A tryptophan on a strand of the target, part of a patch rich in aromatic side chains and bordered by acidic loops, marked the site studied here. The target was a DUF995 domain-containing protein from Pseudomonadota, possibly a single domain of it, and the binder was a 64-residue minibinder. Every structure and outcome came from computational prediction, and none was measured in an assay.

Target sequence: MFRRKTWIVRVLFAVLPVSAIAEPLPNGAKTPTPAQVISAYKGKTAIWDEGCKGGIYFGSNSQARAWCGQESESLGAGEWTVDDYGRMCHNLTWYWPNNGRAGSSPGERSCIQHVADRFGGIWRSYPGETEWWPIKGDTSLVRGYTYREQVMATKRKLGI

Starting binder: MTEEEELFEELGFSPRMRRRFRRYQKRMERSSSGPSSLSVRFIMALFVADNFPGFQFLRRRRRR

Predicted complex (target, then binder):
């Protein structure tokens, strides 16, 4: 007589997409310190899901590095800064392959506004918008330099 | 409707953002070391990458 105790524990590893809803200014919102905003971005990659398959890395020493896999693989290089008023700004120059040379064009300086909630959570709002988006739980902002190899490979192709 | 106008509608660009894109596009076209033959879609992808880190743009579109 076979005793079968087969407990198949099916752990459905459901990776639910983070669905953040734009919200009004959180209660008790304060201007974050530069350190709070830096901590929200430094050493992380913001992954793009539409428009450009790639992302932007926020590195040490104010370095910003981006890679875009659309049509003609491209490299964005520049800086990111944080001011005393909760703004993080970045400005990239874009480079792409052009018949054995690098095409290039300066990007636009872009600033994102931030507030801290009463728990120290950081929220961001796009220029000209009144809605706020929490950074906590945002799966598009991941720890690490996600596209480092693609950036380096593109640099080699461009000779820069 | 042009491809540029379709992209503006798809991405929900305000009139202010449309003006910013056109200025960005002119800079790309005047690049001293690059060709001006890049597609509107490619230029738009770089512009969006410059201005919208991460998924915030998609979340905003869900609120329509």
């Amino acid at each position: 007589m076979f005793r079968r105790k087969t407990w198949i524990v099916r752990v459905l590893f459901a990776v639910l997409p983070v669905s953040a809803i734009a919200e009004p200014l959180p209660n008790g919102a304060k201007t974050p310190t530069p350190a709070q905003v830096i901590s929200a971005y430094k050493g992380k990659t913001a992954i793009w899901d539409e428009g450009c398959k790639g992302g932007i890395y926020f590195g040490s020493n104010s370095q910003a590095r981006a890679w875009c896999g659309q049509e003609s693989e491209s490299l964005g290089a520049g800086e990111w800064t944080v001011d005393d008023y909760g703004r993080m700004c970045h400005n990239l120059t874009w480079y792409w392959p052009n018949n054995g040379r690098a095409g290039s064009s300066p990007g636009e300086r872009s600033c994102i506004q931030h507030v801290a909630d009463r728990f120290g959570g950081i929220w961001r709002s796009y220029p000209g918008e009144t809605e706020w988006w929490p950074i906590k739980g945002d799966t598009s902002l991941v720890r690490g330099y996600t596209y480092r190899e693609q950036v380096m490979a593109t640099k080699r192709k461009l000779g820069i | 409707m042009t491809e540029e106008e379709e992209l503006f509608e798809e991405l929900g660009f305000s009139p202010r953002m449309r003006r910013r894109f056109r200025r960005y596009q002119k800079r790309m076209e005047r690049s001293s070391s690059g060709p001006s033959s890049l597609s509107v879609r490619f230029i738009m992808a770089l512009f969006v990458a410059d201005n919208f880190p991460g998924f915030q743009f998609l979340r905003r579109r869900r609120r329509r």

In the starting model, the binder's helix 2 lay against target W96 and S105, helix 3 against W48 and W94, and the tail along Y126 and W133. Each step tested one binder substitution against the incumbent, the best design up to that point.

## Step 1: L46K

L46K produced a large predicted gain. In helix 3, the leucine had packed against target C68 and W94. The lysine kept the W94 contact, rested on S74, and hydrogen-bonded to S74 and the S72 backbone. It probably suited this spot because its aliphatic stem could cover the tryptophan while its amino group reached polar partners. Binder Y24, S32 and V48 also gained contacts, although S39 lost its hydrogen bond to target E71. This variant became the incumbent.

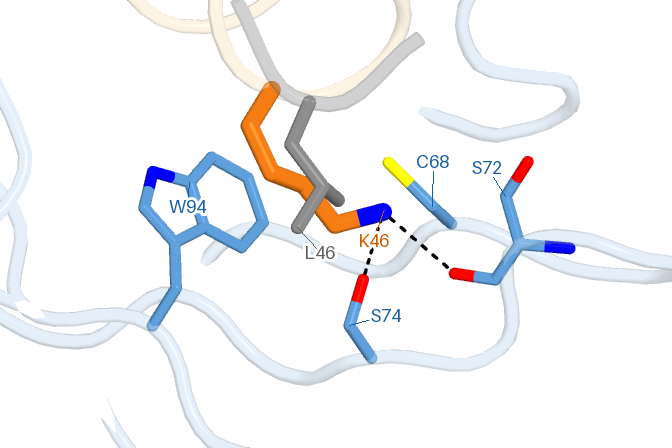
L46K with target C68, S72, S74 and W94; in close-ups the old side chain is gray, the new one orange and target residues blue. Dashes in these pictures mark polar contacts in a single prediction; only those that persist from model to model count as bonds in the text.

## Step 2: G34K

G34K underperformed in silico by a wide margin and was discarded. The loop glycine had only grazed target N98, G103 and S104, and the lysine merely brushed N98. These marginal contacts did not explain the loss, though the loop may have needed a backbone shape that glycine adopts more easily.

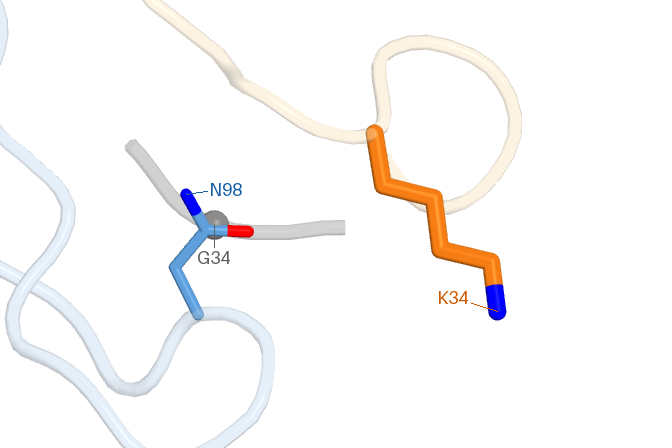
G34K near target N98, with the old binder laid onto the new pose.

## Step 3: M28F

M28F was predicted to improve binding. In the incumbent, this helix 2 methionine had packed only against target S105. The phenylalanine reached W94 and W96 as well, and its backbone hydrogen-bonded to S105. A rigid aromatic ring plausibly filled the space beside the tryptophans better than a flexible chain. The incumbent now carried L46K and M28F.

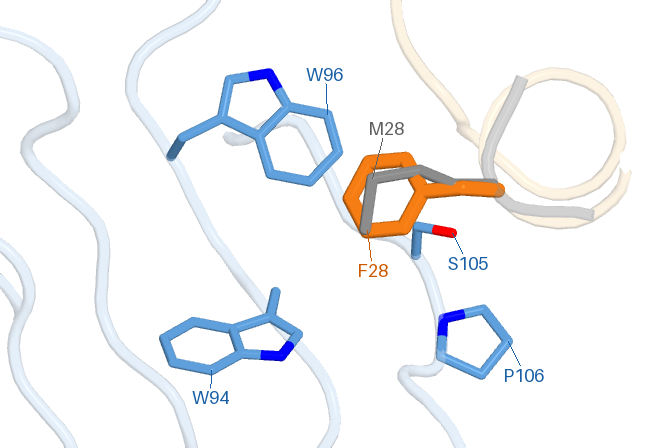
M28F with target W94, W96, S105 and P106.

## Step 4: S32A

S32A left predicted binding essentially unchanged. Serine and alanine both packed against target W96 from this loop position, suggesting that the hydroxyl was dispensable. Binder S31 lost its hydrogen bond to target S105 at no evident cost. The incumbent was retained.

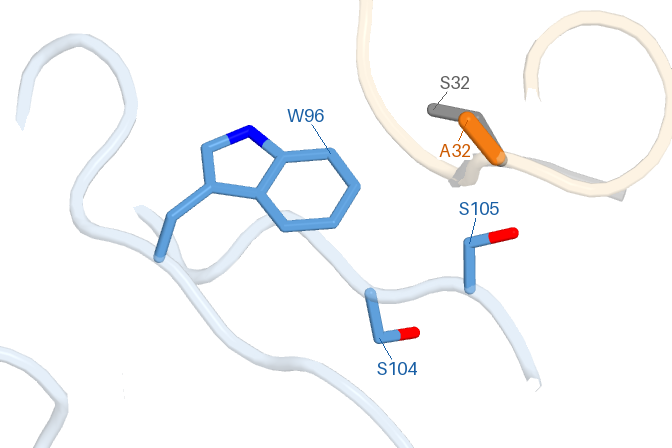
S32A with target W96, S104 and S105.

## Step 5: R59V

R59V performed about as well as the incumbent in silico and was not adopted. The tail arginine had made only glancing contact with target W133 and T139, whereas the valine packed against A20. Neither the charge nor the new contact appeared to matter much.

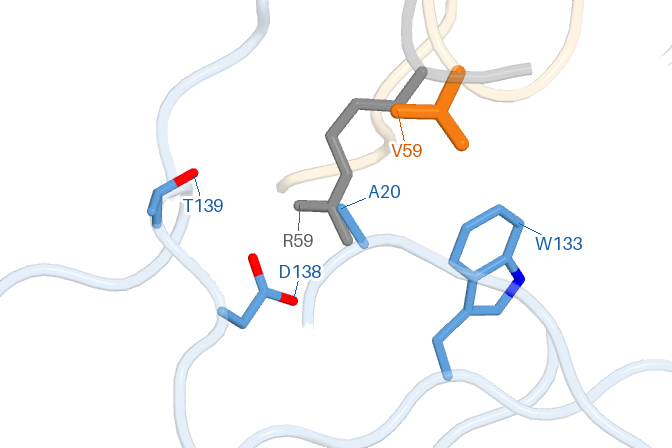
R59V with target A20, W133, D138 and T139.

## Step 6: F42Y

F42Y brought a large predicted loss and was dropped. In helix 3, the tyrosine packed against target S72 and W96 just as the phenylalanine had, so its own contacts did not account for the result. Elsewhere, hydrogen bonds from binder S33 to the target's S104 backbone and from binder N51 to target S110 disappeared. The added hydroxyl may have disturbed a close fit.

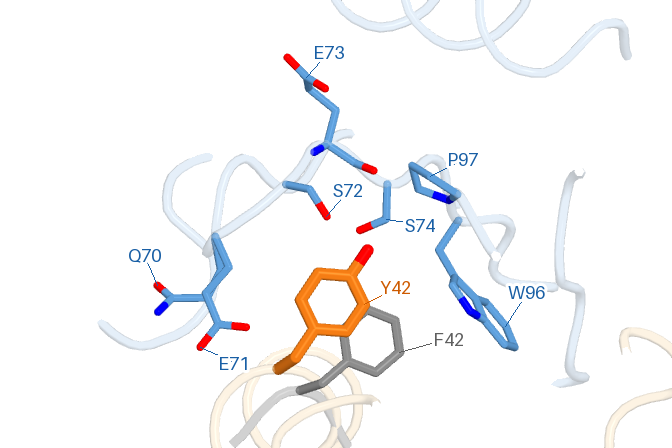
F42Y with target Q70 to S74, W96 and P97.

## Step 7: F42E

F42E was predicted to impair binding severely and was set aside. The glutamate gave up the phenylalanine's contact with target W96, packing instead against Q70 and E71 and hydrogen-bonding to S72 and the backbone of E71 and S72. This placed it near the like charge of E71. The new polar contacts apparently could not replace a nonpolar ring against the tryptophan.

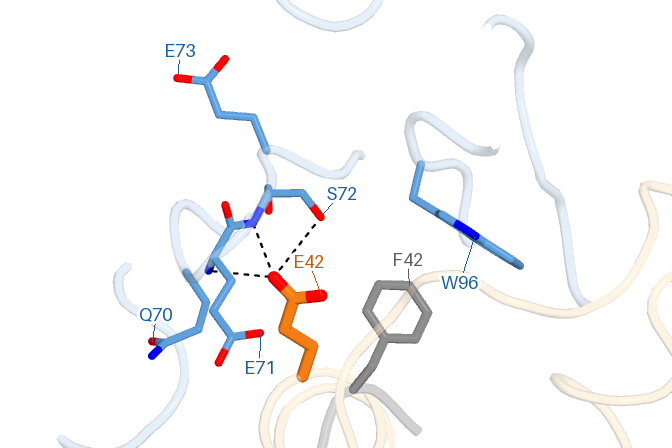
F42E with target Q70 to E73 and W96.

## Step 8: F42H

With F42H, the predicted loss was large, and the incumbent stood. The histidine packed against target Q70, E71 and S72 but no longer against W96. Because glutamate had behaved similarly, charge repulsion was unlikely to be the whole explanation. Tyrosine had lost ground even while touching W96, so the position seemed to need both the shape and the nonpolar character of phenylalanine.

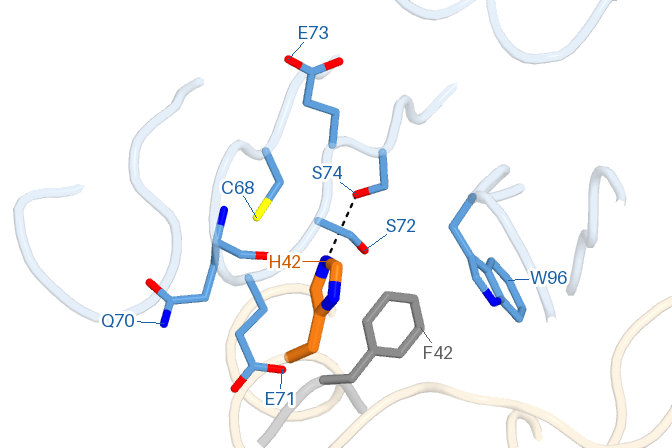
F42H with target C68, Q70 to S74 and W96.

## Step 9: P35K

P35K gave neither a predicted gain nor a loss and was not kept. Proline and lysine alike only skimmed target N98, consistent with a loop position at the edge of the interface that had room for a long, charged chain.

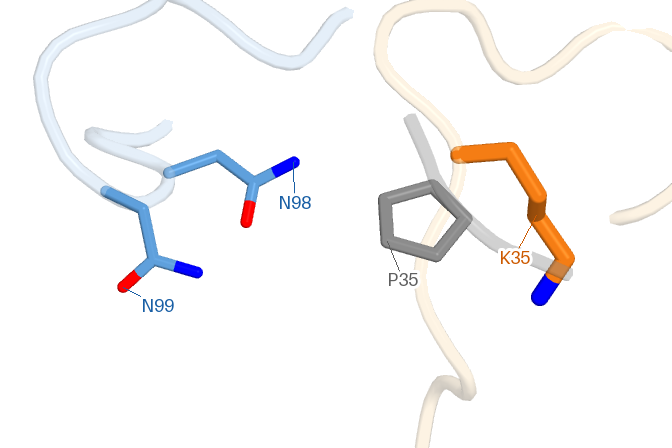
P35K near target N98 and N99.

## Step 10: F42R

F42R greatly underperformed in silico and was discarded. The variant could not be placed on the target with confidence, so its contacts were unknown. Like the other replacements, arginine presumably matched the space beside target S72 and W96 less well than phenylalanine.

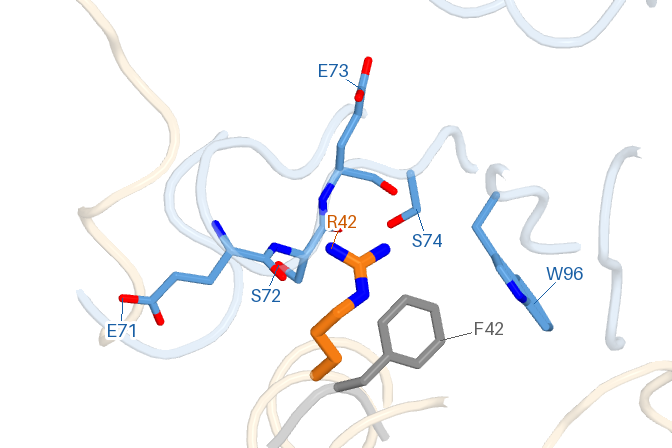
F42R with target E71 to S74 and W96, the variant laid onto the earlier design's pose.

## Step 11: S33K

S33K was predicted to impair binding, and the serine stayed. The lysine preserved this loop's backbone-to-backbone hydrogen bond with target S104, but the bond from the serine side chain to the S104 backbone was gone. A short hydroxyl probably served that nearby partner better. The binder's tail also rearranged, with R59 gaining a salt bridge to target D49 and G54 losing its bond to S140, so the cause may not have been purely local.

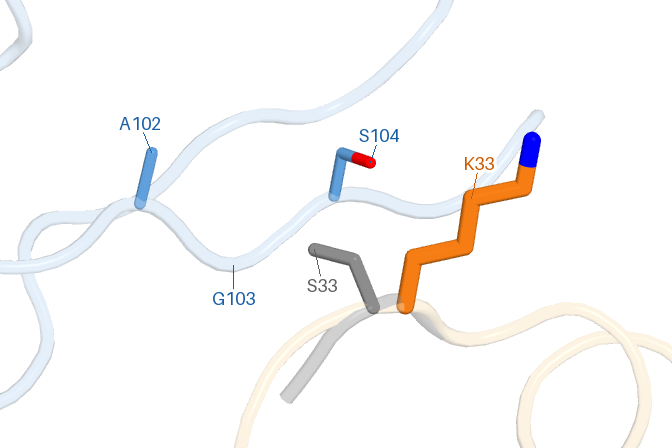
S33K with target A102, G103 and S104.

## Step 12: R27I

A large predicted loss followed R27I, which was not carried forward. From helix 2, the arginine had hydrogen-bonded to the backbone of target P106 and G107. The isoleucine could only pack against P106, which seemed a poor exchange on a stretch that offered exposed backbone carbonyls.

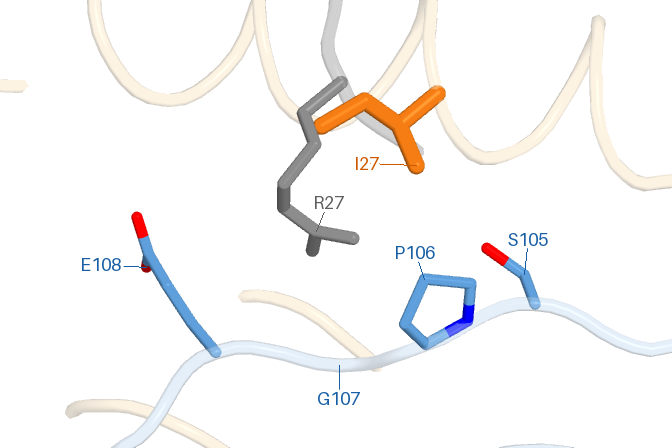
R27I with target S105 to E108.

## Step 13: G54Q

G54Q underperformed the incumbent in silico and was dropped. The backbone of this tail glycine had hydrogen-bonded to target S140. The glutamine lost that bond and packed against Y126, and the binder's pose shifted. The side chain may have kept the backbone from approaching S140.

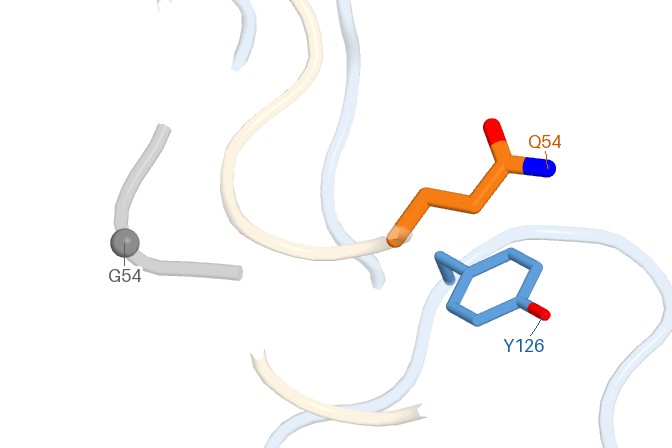
G54Q near target Y126, with the old binder laid onto the new pose.

## Step 14: L38F

L38F resulted in a predicted loss, leaving the incumbent in place. Both side chains packed against target W96 from the loop before helix 3. However, binder S32 lost its W96 contact, and F28 and S31 lost their hydrogen bonds to S105. The larger ring may have crowded its neighbors around the tryptophan.

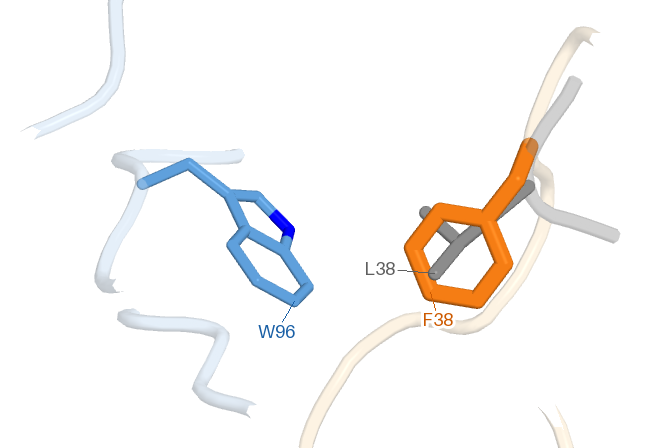
L38F with target W96.

## Step 15: P35G

P35G made no appreciable difference to predicted binding and was not adopted. The proline's faint contact with target N98 vanished, while the backbone of binder G34 gained a hydrogen bond to N98. Together with P35K, this suggested that the proline's rigidity was not required.

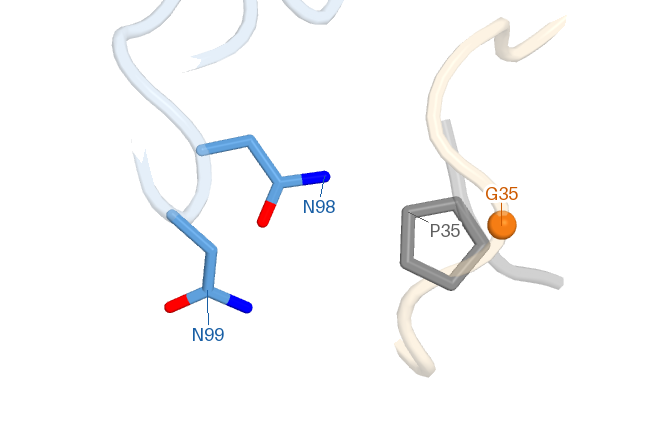
P35G near target N98 and N99.

## Step 16: G54A

G54A was predicted to impair binding and was set aside. The alanine hardly touched target Y126 and, like the glutamine, lacked the backbone bond to S140. Binder F52 also lost its packing against Y126, though F57 gained contact there. Even a methyl group appeared to disturb the path of the tail.

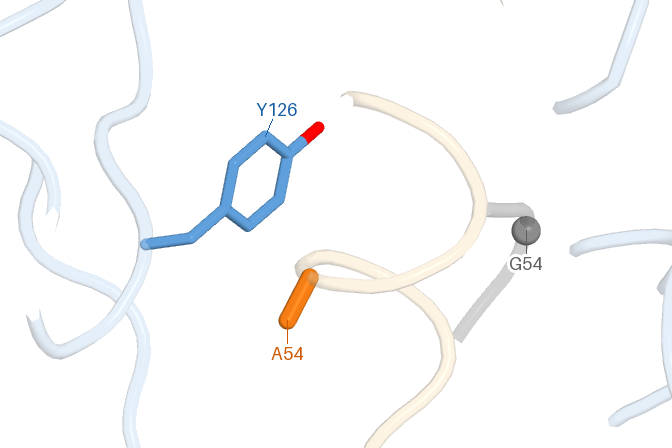
G54A near target Y126, with the old binder laid onto the new pose.

## Step 17: R27A

R27A led to a predicted loss and was not kept. The alanine made no consistent contact with the target. Both replacements of R27 had removed the hydrogen bonds to the P106 and G107 backbone, pointing to those bonds as the arginine's likely contribution. The contacts did not show why isoleucine had fared worse than alanine.

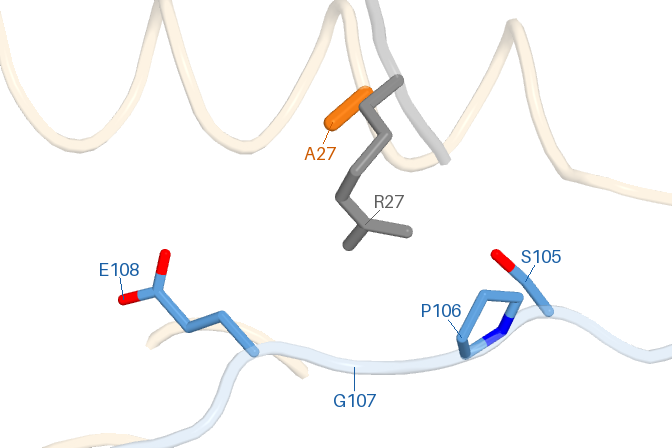
R27A with target S105 to E108.

## Final design

The best design carried L46K and M28F. It far outperformed the starting binder in silico, and its interface was predicted with confidence.

Final binder: MTEEEELFEELGFSPRMRRRFRRYQKRFERSSSGPSSLSVRFIMAKFVADNFPGFQFLRRRRRR

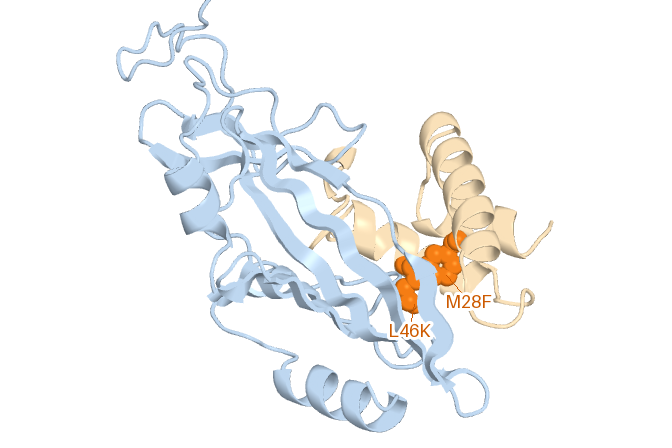
The final complex, with the target pale blue, the binder pale orange and side chains that differ from the start as orange spheres.

## What the predictions favored

The predictions favored close packing on target W94 and W96, bordered by hydrogen bonds. On the binder, this meant an aromatic ring at 28 to span both tryptophans, phenylalanine at 42, and leucine rather than a larger ring at 38. Position 46 favored lysine, which combined packing on W94 with a polar reach to S74. The target backbone at S104, P106 and G107 was best served by serine at binder position 33 and arginine at 27. Binder A49, D50 and P53 also held contacts in the final model but were never varied.

The changes to avoid were polar or charged groups at 42, nonpolar side chains at 27, lysine at 33 or 34, and a side chain in place of glycine at 54. Positions 32, 35 and 59 tolerated the substitutions tried, with no predicted benefit.